The starting design was a 112-residue nanobody modelled against the flagellar assembly protein FliW from Micrococcales.

Target sequence: MISSIHFLESLPGLSPATDFDLTSLDDAGLLFSLRGAQDSTRLFAIQPGPYFSEYEPTFGSEVLSALSLDGADDDRRAVLVIVTPSQPDTPATANLLAPLVVNTETGDALQVILEGASWPVRAPLVAA

Starting nanobody sequence: EVQLVESGGGLVQAGGSLRLSCVASGIDNGPSFMAWYRQPPGNERDWVATIVVPVPHYADSVKGRFTVSRDNAKNTLYLQMNSLEPEDTATYYCWDPFSEIWGQGTLVTVSS

Predicted starting complex, target first:
């Protein structure tokens, strides 16, 4: 498992931070903490599949090529979504509109806006 | 300031059950991302279970025997441990990955 992520473009509102240390928060590799390599920025992310079984985002060839991925079925391609922690009356939410695409061999990543899709920015995490 | 206090450990015979509690304070939104780890004597800390509200995840060695749950009104995370085995003997810790704070631990001893 990779231990660091390099975003090819900084995330909105986090410029200029592009390098994050990745820590798995479970042995199944479903929940992660991302901590800015040069600052105190901290994010959380999940693998979306176990939480959103119908979520199958597709990415253009420009995205895949920029990340040195051979195609949509490249085993090195990983998808993560940023999560916001729960509030007392609201479950944790995931940003399904703007997933992170990661090359797990290099650690290079991009946040991709899924234009033309109606995926929510704050999808609640629920049991399947 | 985040504080986590585990309780409920003790001595139990193999096949028995215990319920551990982790009372959290200083967490603004309750225990939404919380984990249980355990440290067997003389060994490293091992992951047991994580809850990413409301979905629990478990280590293979405890699936079907352990259940994590929470009570937001009491700001408490629970670990229900059934069918305990001597290999479950360990100090059990709760952990808040957001604050990176650990509890002090509660000892579980499972005798044969």
């Amino acid at each position: 498992m990779i231990s660091s992520i390099h975003f090819l473009e900084s995330l909105p509102g986090l410029s200029p931070a592009t390098d994050f240390d990745l820590t798995s928060l479970d042995d199944a590799g479903l929940l992660f903490s991302l901590r800015g390599a040069q600052d105190s920025t901290r994010l959380f992310a999940i693998q979306p599949g176990p939480y959103f079984s119908e979520y199958e985002p597709t990415f253009g060839s420009e995205v895949l090529s920029a990340l040195s991925l051979d195609g949509a079925d490249d085993d090195r391609r990983a998808v993560l979504v940023i999560v916001t922690p729960s509030q007392p009356d609201t479950p944790a939410t995931a940003n399904l509109l703007a997933p992170l695409v990661v090359n797990t061999e290099t650690g290079d990543a991009l946040q991709v806006i899924l234009e033309g899709a109606s995926w929510p920015v704050r999808a609640p995490l629920v049991a399947a | 300031e985040v504080q986590l206090v585990e309780s409920g450990g003790g001595l139990v015979q193999a096949g028995g059950s215990l319920r551990l509690s982790c009372v959290a304070s200083g967490i603004d939104n309750g225990p939404s991302f919380m984990a249980w780890y355990r440290q067997p004597p003389g060994n490293e800390r091992d992951w047991v279970a994580t809850i990413v509200v409301p979905v629990p995840h478990y280590a293979d060695s405890v699936k079907g025997r352990f259940t994590v749950s929470r009570d937001n009104a009491k700001n408490t995370l629970y670990l229900q441990m059934n069918s305990l085995e001597p290999e479950d003997t360990a100090t059990y810790y709760c952990w808040d990955p957001f604050s990176e704070i650990w509890g002090q631990g509660t000892l579980v001893t499972v005798s044969s």

Residues are numbered sequentially along each chain, not by an antibody scheme. All structures and changes in binding were computed, and none was measured.

In CDR1, the binder's Phe33 lay against FliW Leu31, Val83 and Pro85. CDR2 reached the target's Leu30, helical Tyr51 and C-terminal Leu125 to Ala127, while CDR3 met Leu25 and the strand residues Arg35, Arg42 and Phe44. Each step altered the working design, the best obtained up to that point.

## Step 1: positions 28 and 97

Changing Asp28 to Ser in CDR1 and Pro97 to Leu in CDR3 left predicted affinity essentially unchanged. Unlike the aspartate, Ser28 engaged FliW, hydrogen bonding to the Gln87 backbone. Leu97 extended from the target's Leu25 to Asp26 and Leu31, but lost proline's backbone hydrogen bond to Arg42. Neighbouring contacts also disappeared, perhaps cancelling the gains, and the starting design was kept.

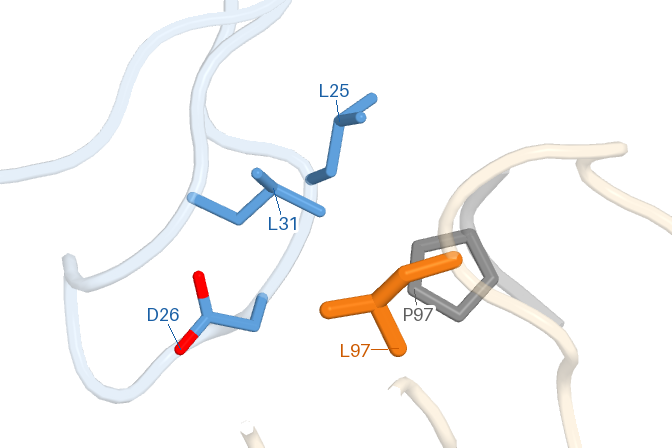
Pro97 to Leu near FliW Leu25, Asp26 and Leu31, with the old binder overlaid on the new pose (old side chain gray, new orange, target residues blue). Only one of the repeated predictions is pictured each time, with dashes for its possible hydrogen bonds; the discussion ignores those that don't recur across predictions.

## Step 2: positions 28 and 33

Together, Asp28 to Ser and Phe33 to Tyr were predicted to impair binding. The variant could not be placed reliably, so what became of Phe33's hydrophobic contacts was unknown. Both substitutions were dropped.

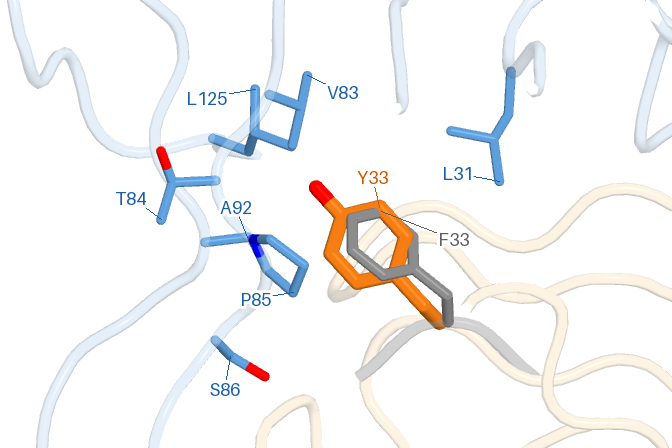
Phe33 to Tyr near FliW Leu31, Val83, Pro85 and Ala92.

## Step 3: positions 54 and 98

Pro54 to Tyr in CDR2, with Phe98 to Leu in CDR3, performed about as well as the working design in silico. Tyr54 reached FliW Tyr51 and hydrogen bonded to the Val126 backbone, while Leu98 preserved the contacts with Arg42 and Phe44 and added Pro85. However, the binder's His57 lost its hold on Tyr51, possibly offsetting these additions. Neither substitution was retained.

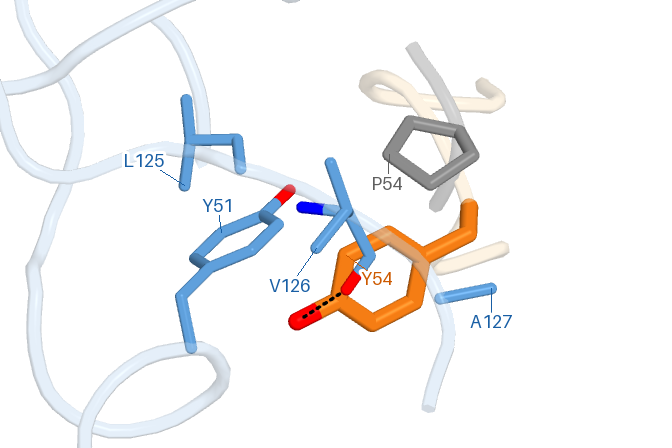
Pro54 to Tyr beside FliW Tyr51, Leu125, Val126 and Ala127.

## Step 4: position 33

With Phe33 to Tyr alone, predicted affinity decreased, and the substitution was rejected. No dependable pose emerged. Since phenylalanine had faced the target's Leu31, Val83 and Pro85, this nonpolar patch may have offered neither room nor a partner for an added hydroxyl.

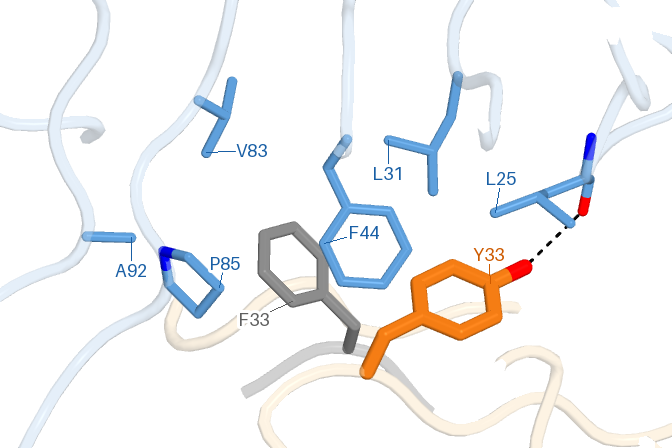
Phe33 to Tyr among FliW Leu31, Phe44, Val83 and Pro85.

## Step 5: position 98

Phe98 to Tyr was expected neither to help nor to hurt. The ring still lay against FliW Phe44, and nonpolar contact with Arg42 replaced the backbone hydrogen bond to that residue. The hydroxyl appeared tolerated but unproductive, and Phe98 stayed.

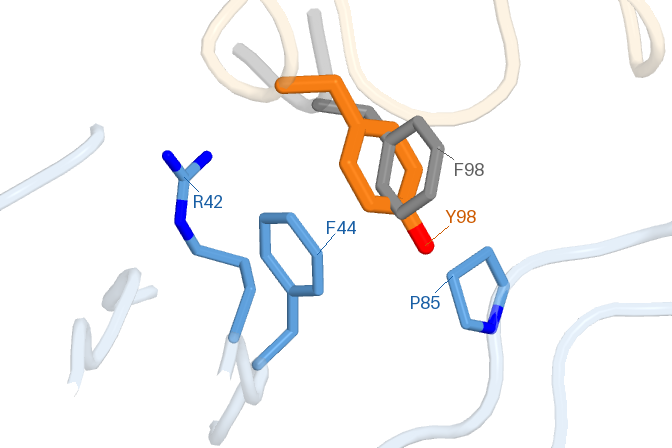
Phe98 to Tyr beside FliW Arg42, Phe44 and Pro85.

## Step 6: position 97

The Pro97 to Lys variant underperformed in silico and was discarded. Its placement was uncertain, but proline had sat by the target's Leu25 and Arg42, where a positive charge would plausibly suit neither neighbour.

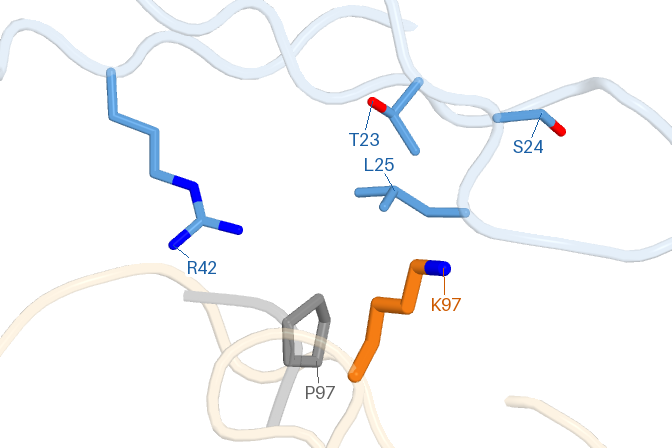
Pro97 to Lys near FliW Leu25 and Arg42.

## Step 7: positions 33 and 54

Combining Phe33 to Tyr with Pro54 to Tyr lowered predicted affinity, and the pair was set aside. Neither tyrosine's contacts could be established. Tyr33 had been unfavorable alone and could account for the result, which therefore said little about Tyr54.

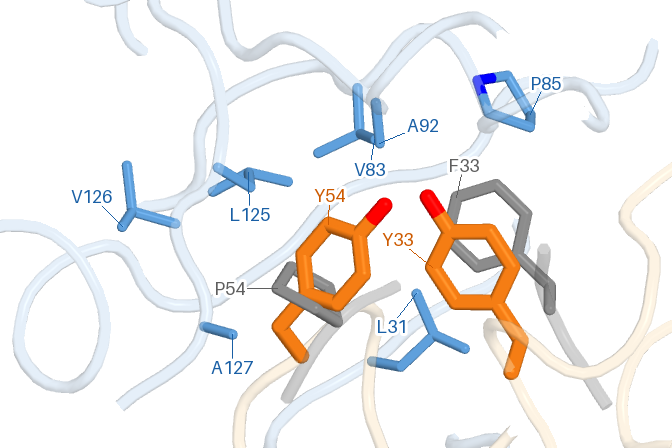
Phe33 to Tyr and Pro54 to Tyr, with FliW Leu31, Val83, Pro85 and Leu125 to Ala127.

## Step 8: positions 56 and 57

Two CDR2 substitutions, Pro56 to Thr and His57 to Ala, were predicted to improve binding. Thr56 only grazed FliW Leu30, which proline had not engaged. Ala57 kept histidine's contact with Leu30 but gave up Tyr51, including the hydrogen bond. These local changes did not explain the gain, although the binder may have settled differently: its Asn29 now hydrogen bonded to the backbone of the target's Gln87 and Thr90. Both substitutions entered the working design, their separate contributions unknown.

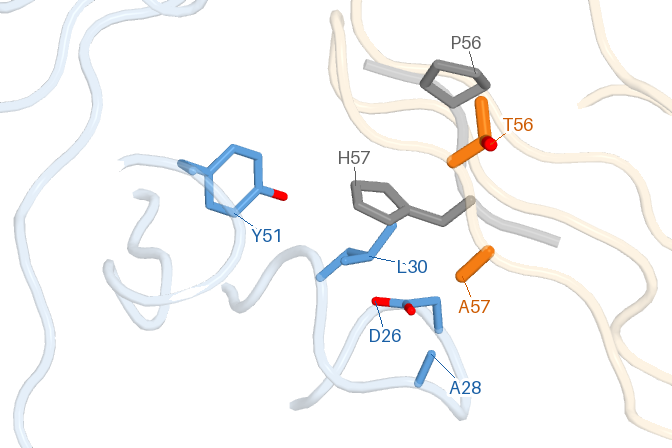
Pro56 to Thr and His57 to Ala near FliW Asp26, Ala28, Leu30 and Tyr51.

## Step 9: position 50

Thr50 to Ser in CDR2 made no appreciable difference to predicted affinity. Either residue rested against FliW Asp26, suggesting that threonine's methyl group mattered little. Thr50 was kept.

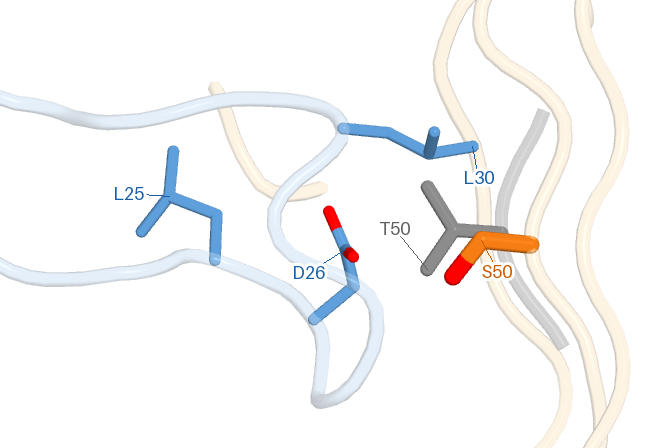
Thr50 to Ser near FliW Leu25, Asp26 and Leu30.

## Step 10: positions 29 and 97

Predicted affinity fell sharply with Asn29 to Trp in CDR1 and Pro97 to Glu, and neither was adopted. The complex could not be modelled with confidence. Tryptophan removed the amide from a residue that had hydrogen bonded to FliW Gln87 and Thr90, while glutamate introduced a charge where proline had touched Leu31. Either could have been responsible.

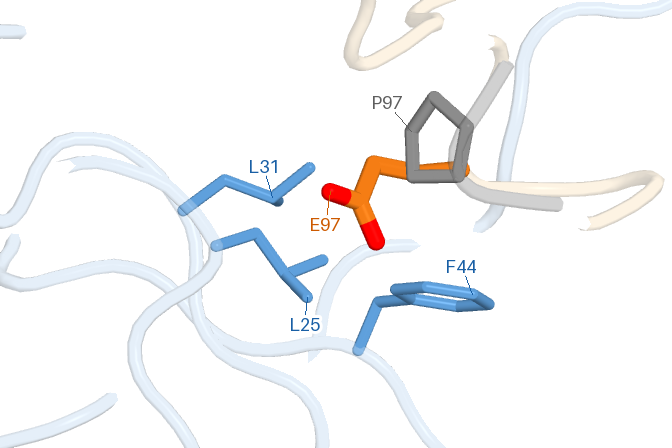
Pro97 to Glu near FliW Leu25, Leu31 and Phe44, with the variant overlaid on the earlier design's pose.

## Step 11: position 54

Pro54 to Tyr, now made alone, increased predicted affinity and was carried forward. Proline had touched FliW Val126 and Ala127, whereas the larger ring also spanned Tyr51 and Leu125. The binder's Val52 gained a backbone hydrogen bond to Tyr51, and its Val53 and Val55 met the target's Leu125 and Pro50, respectively. Broader CDR2 coverage apparently outweighed some lost CDR1 contacts. Unlike in step 3, there was no His57 contact to forfeit, which may explain the different result.

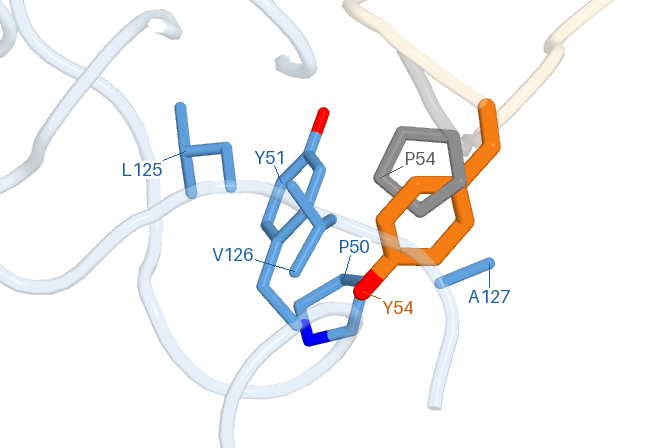
Pro54 to Tyr among FliW Pro50, Tyr51, Leu125, Val126 and Ala127.

## Step 12: position 33

Phe33 to His was expected to hurt binding. Histidine merely brushed FliW Leu31 and no longer reached Val83 or Pro85, and CDR2 lost some of its contacts with Tyr51. The smaller, more polar ring seemed a poor match for this hydrophobic patch, so Phe33 remained.

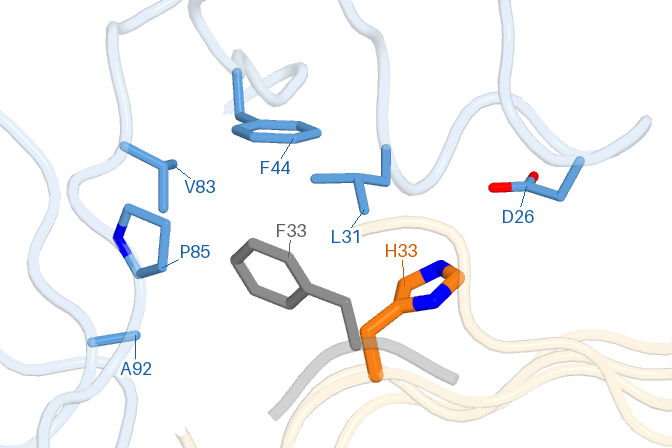
Phe33 to His near FliW Leu31, Val83 and Pro85.

## Step 13: positions 33 and 98

A variant carrying Phe33 to Leu and Phe98 to Leu underperformed in silico and was not kept. Leu98 reproduced phenylalanine's contacts with FliW Arg42, Phe44 and Pro85, whereas Leu33 retained only Leu31. Position 33 was thus the likelier cause, suggesting that hydrophobicity without the ring's reach was insufficient.

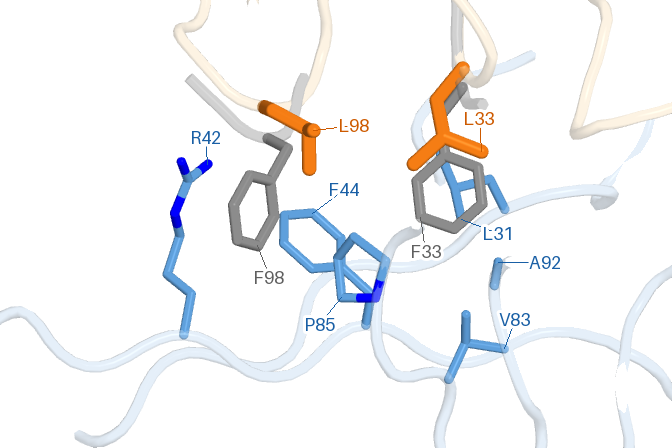
Phe33 to Leu and Phe98 to Leu, with FliW Leu31, Arg42, Phe44, Val83 and Pro85.

## Step 14: positions 28 and 53

Predicted binding held roughly level after Asp28 to Trp and, in CDR2, Val53 to Ile. Tryptophan found no lasting partner, losing aspartate's contact with FliW Pro88, while the longer Ile53 touched Tyr51 as well as Leu125. The effects may have been small or opposed, and the working design stood.

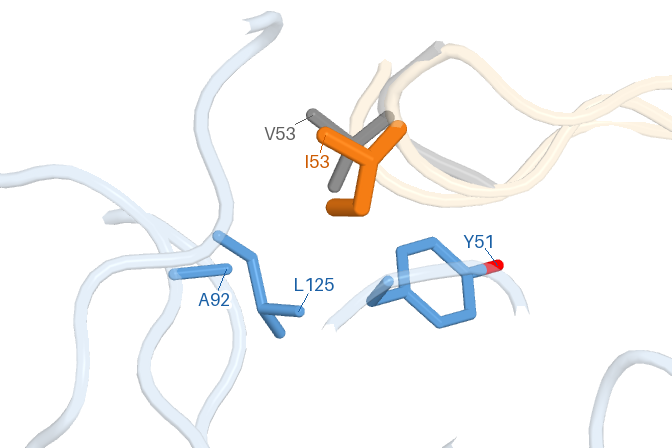
Val53 to Ile near FliW Tyr51, Ala92 and Leu125.

## Step 15: positions 33 and 97

Phe33 to Ser with Pro97 to Ala was predicted to impair binding. Ser33 made only marginal contact with FliW Leu31, having lost Val83 and Pro85. Ala97 kept Leu25 but lost Leu31 and the backbone hydrogen bond to Arg42. Shrinking both side chains probably left the hydrophobic surface poorly covered, and the pair was rejected.

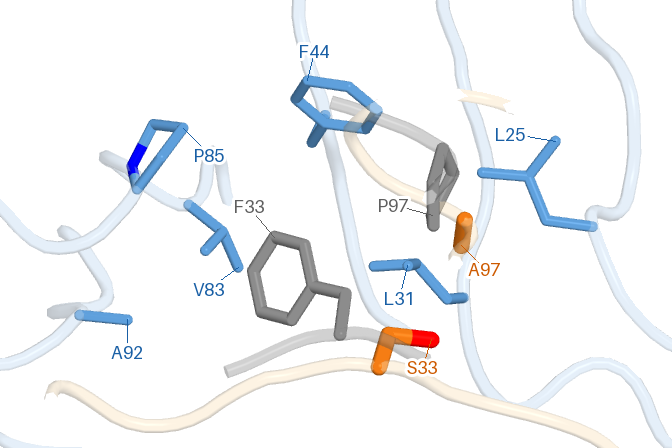
Phe33 to Ser and Pro97 to Ala, with FliW Leu25, Leu31, Val83 and Pro85.

## Step 16: positions 97 and 98

With Pro97 to Leu and Phe98 to Leu, predicted affinity increased greatly, and both were adopted. Leu97 lay against FliW Leu25, Asp26 and Leu31, giving up proline's hydrogen bond to Arg42. Leu98 kept its own backbone bond to Arg42 and the contacts with Phe44 and Pro85. In the framework, Tyr37 switched its hydrogen bond from the target's Leu25 backbone to Asp27. Each leucine had appeared earlier, in other combinations, without benefit, so the gain may have depended on their pairing or on the remodelled CDR2.

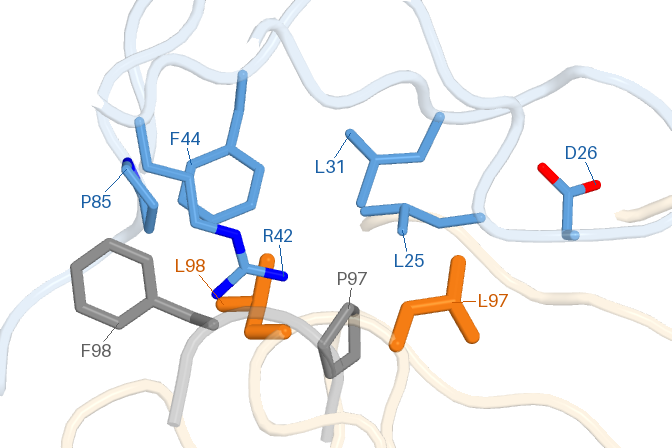
Pro97 to Leu and Phe98 to Leu against FliW Leu25, Asp26, Leu31, Arg42, Phe44 and Pro85.

## The resulting design

The best design carried Pro54 to Tyr, Pro56 to Thr, His57 to Ala, Pro97 to Leu and Phe98 to Leu. It far outperformed the starting nanobody in silico, and its interface was modelled with confidence.

Final sequence: EVQLVESGGGLVQAGGSLRLSCVASGIDNGPSFMAWYRQPPGNERDWVATIVVYVTAYADSVKGRFTVSRDNAKNTLYLQMNSLEPEDTATYYCWDLLSEIWGQGTLVTVSS

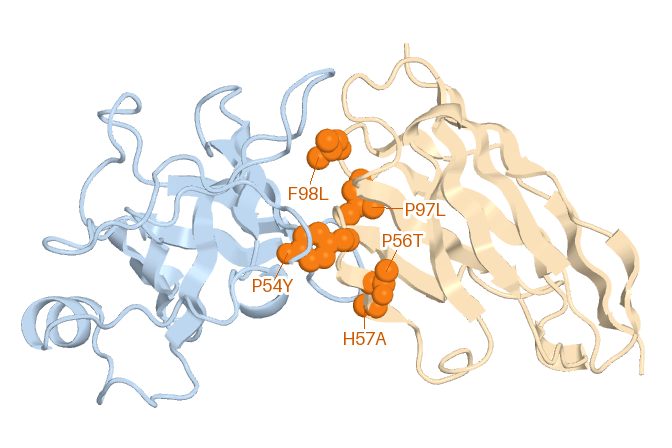
The final complex, with FliW pale blue, the nanobody pale orange and the substituted side chains as orange spheres.

The predictions favored broad hydrophobic coverage of FliW, supported by hydrogen bonds. The target's Leu31 and Pro85 were best served by phenylalanine at binder position 33, and its Tyr51 and Leu125 to Ala127 by tyrosine at 54, in a CDR2 containing Thr56 and Ala57. Paired leucines at 97 and 98 suited the surface formed by FliW Leu25, Leu31 and Phe44. Among the polar contacts, the binder's Asn29 bonded to Ser86, Tyr37 to Asp27, and Glu100 formed salt bridges with Arg35 and Arg42, although none was tested in isolation.

Substitutions at binder positions 28, 50 and 53 brought no evident predicted gain. The models argued against smaller or more polar replacements for Phe33, even tyrosine, and against lysine at 97. They also disfavored glutamate at 97 and tryptophan at 29, though these were only tried together.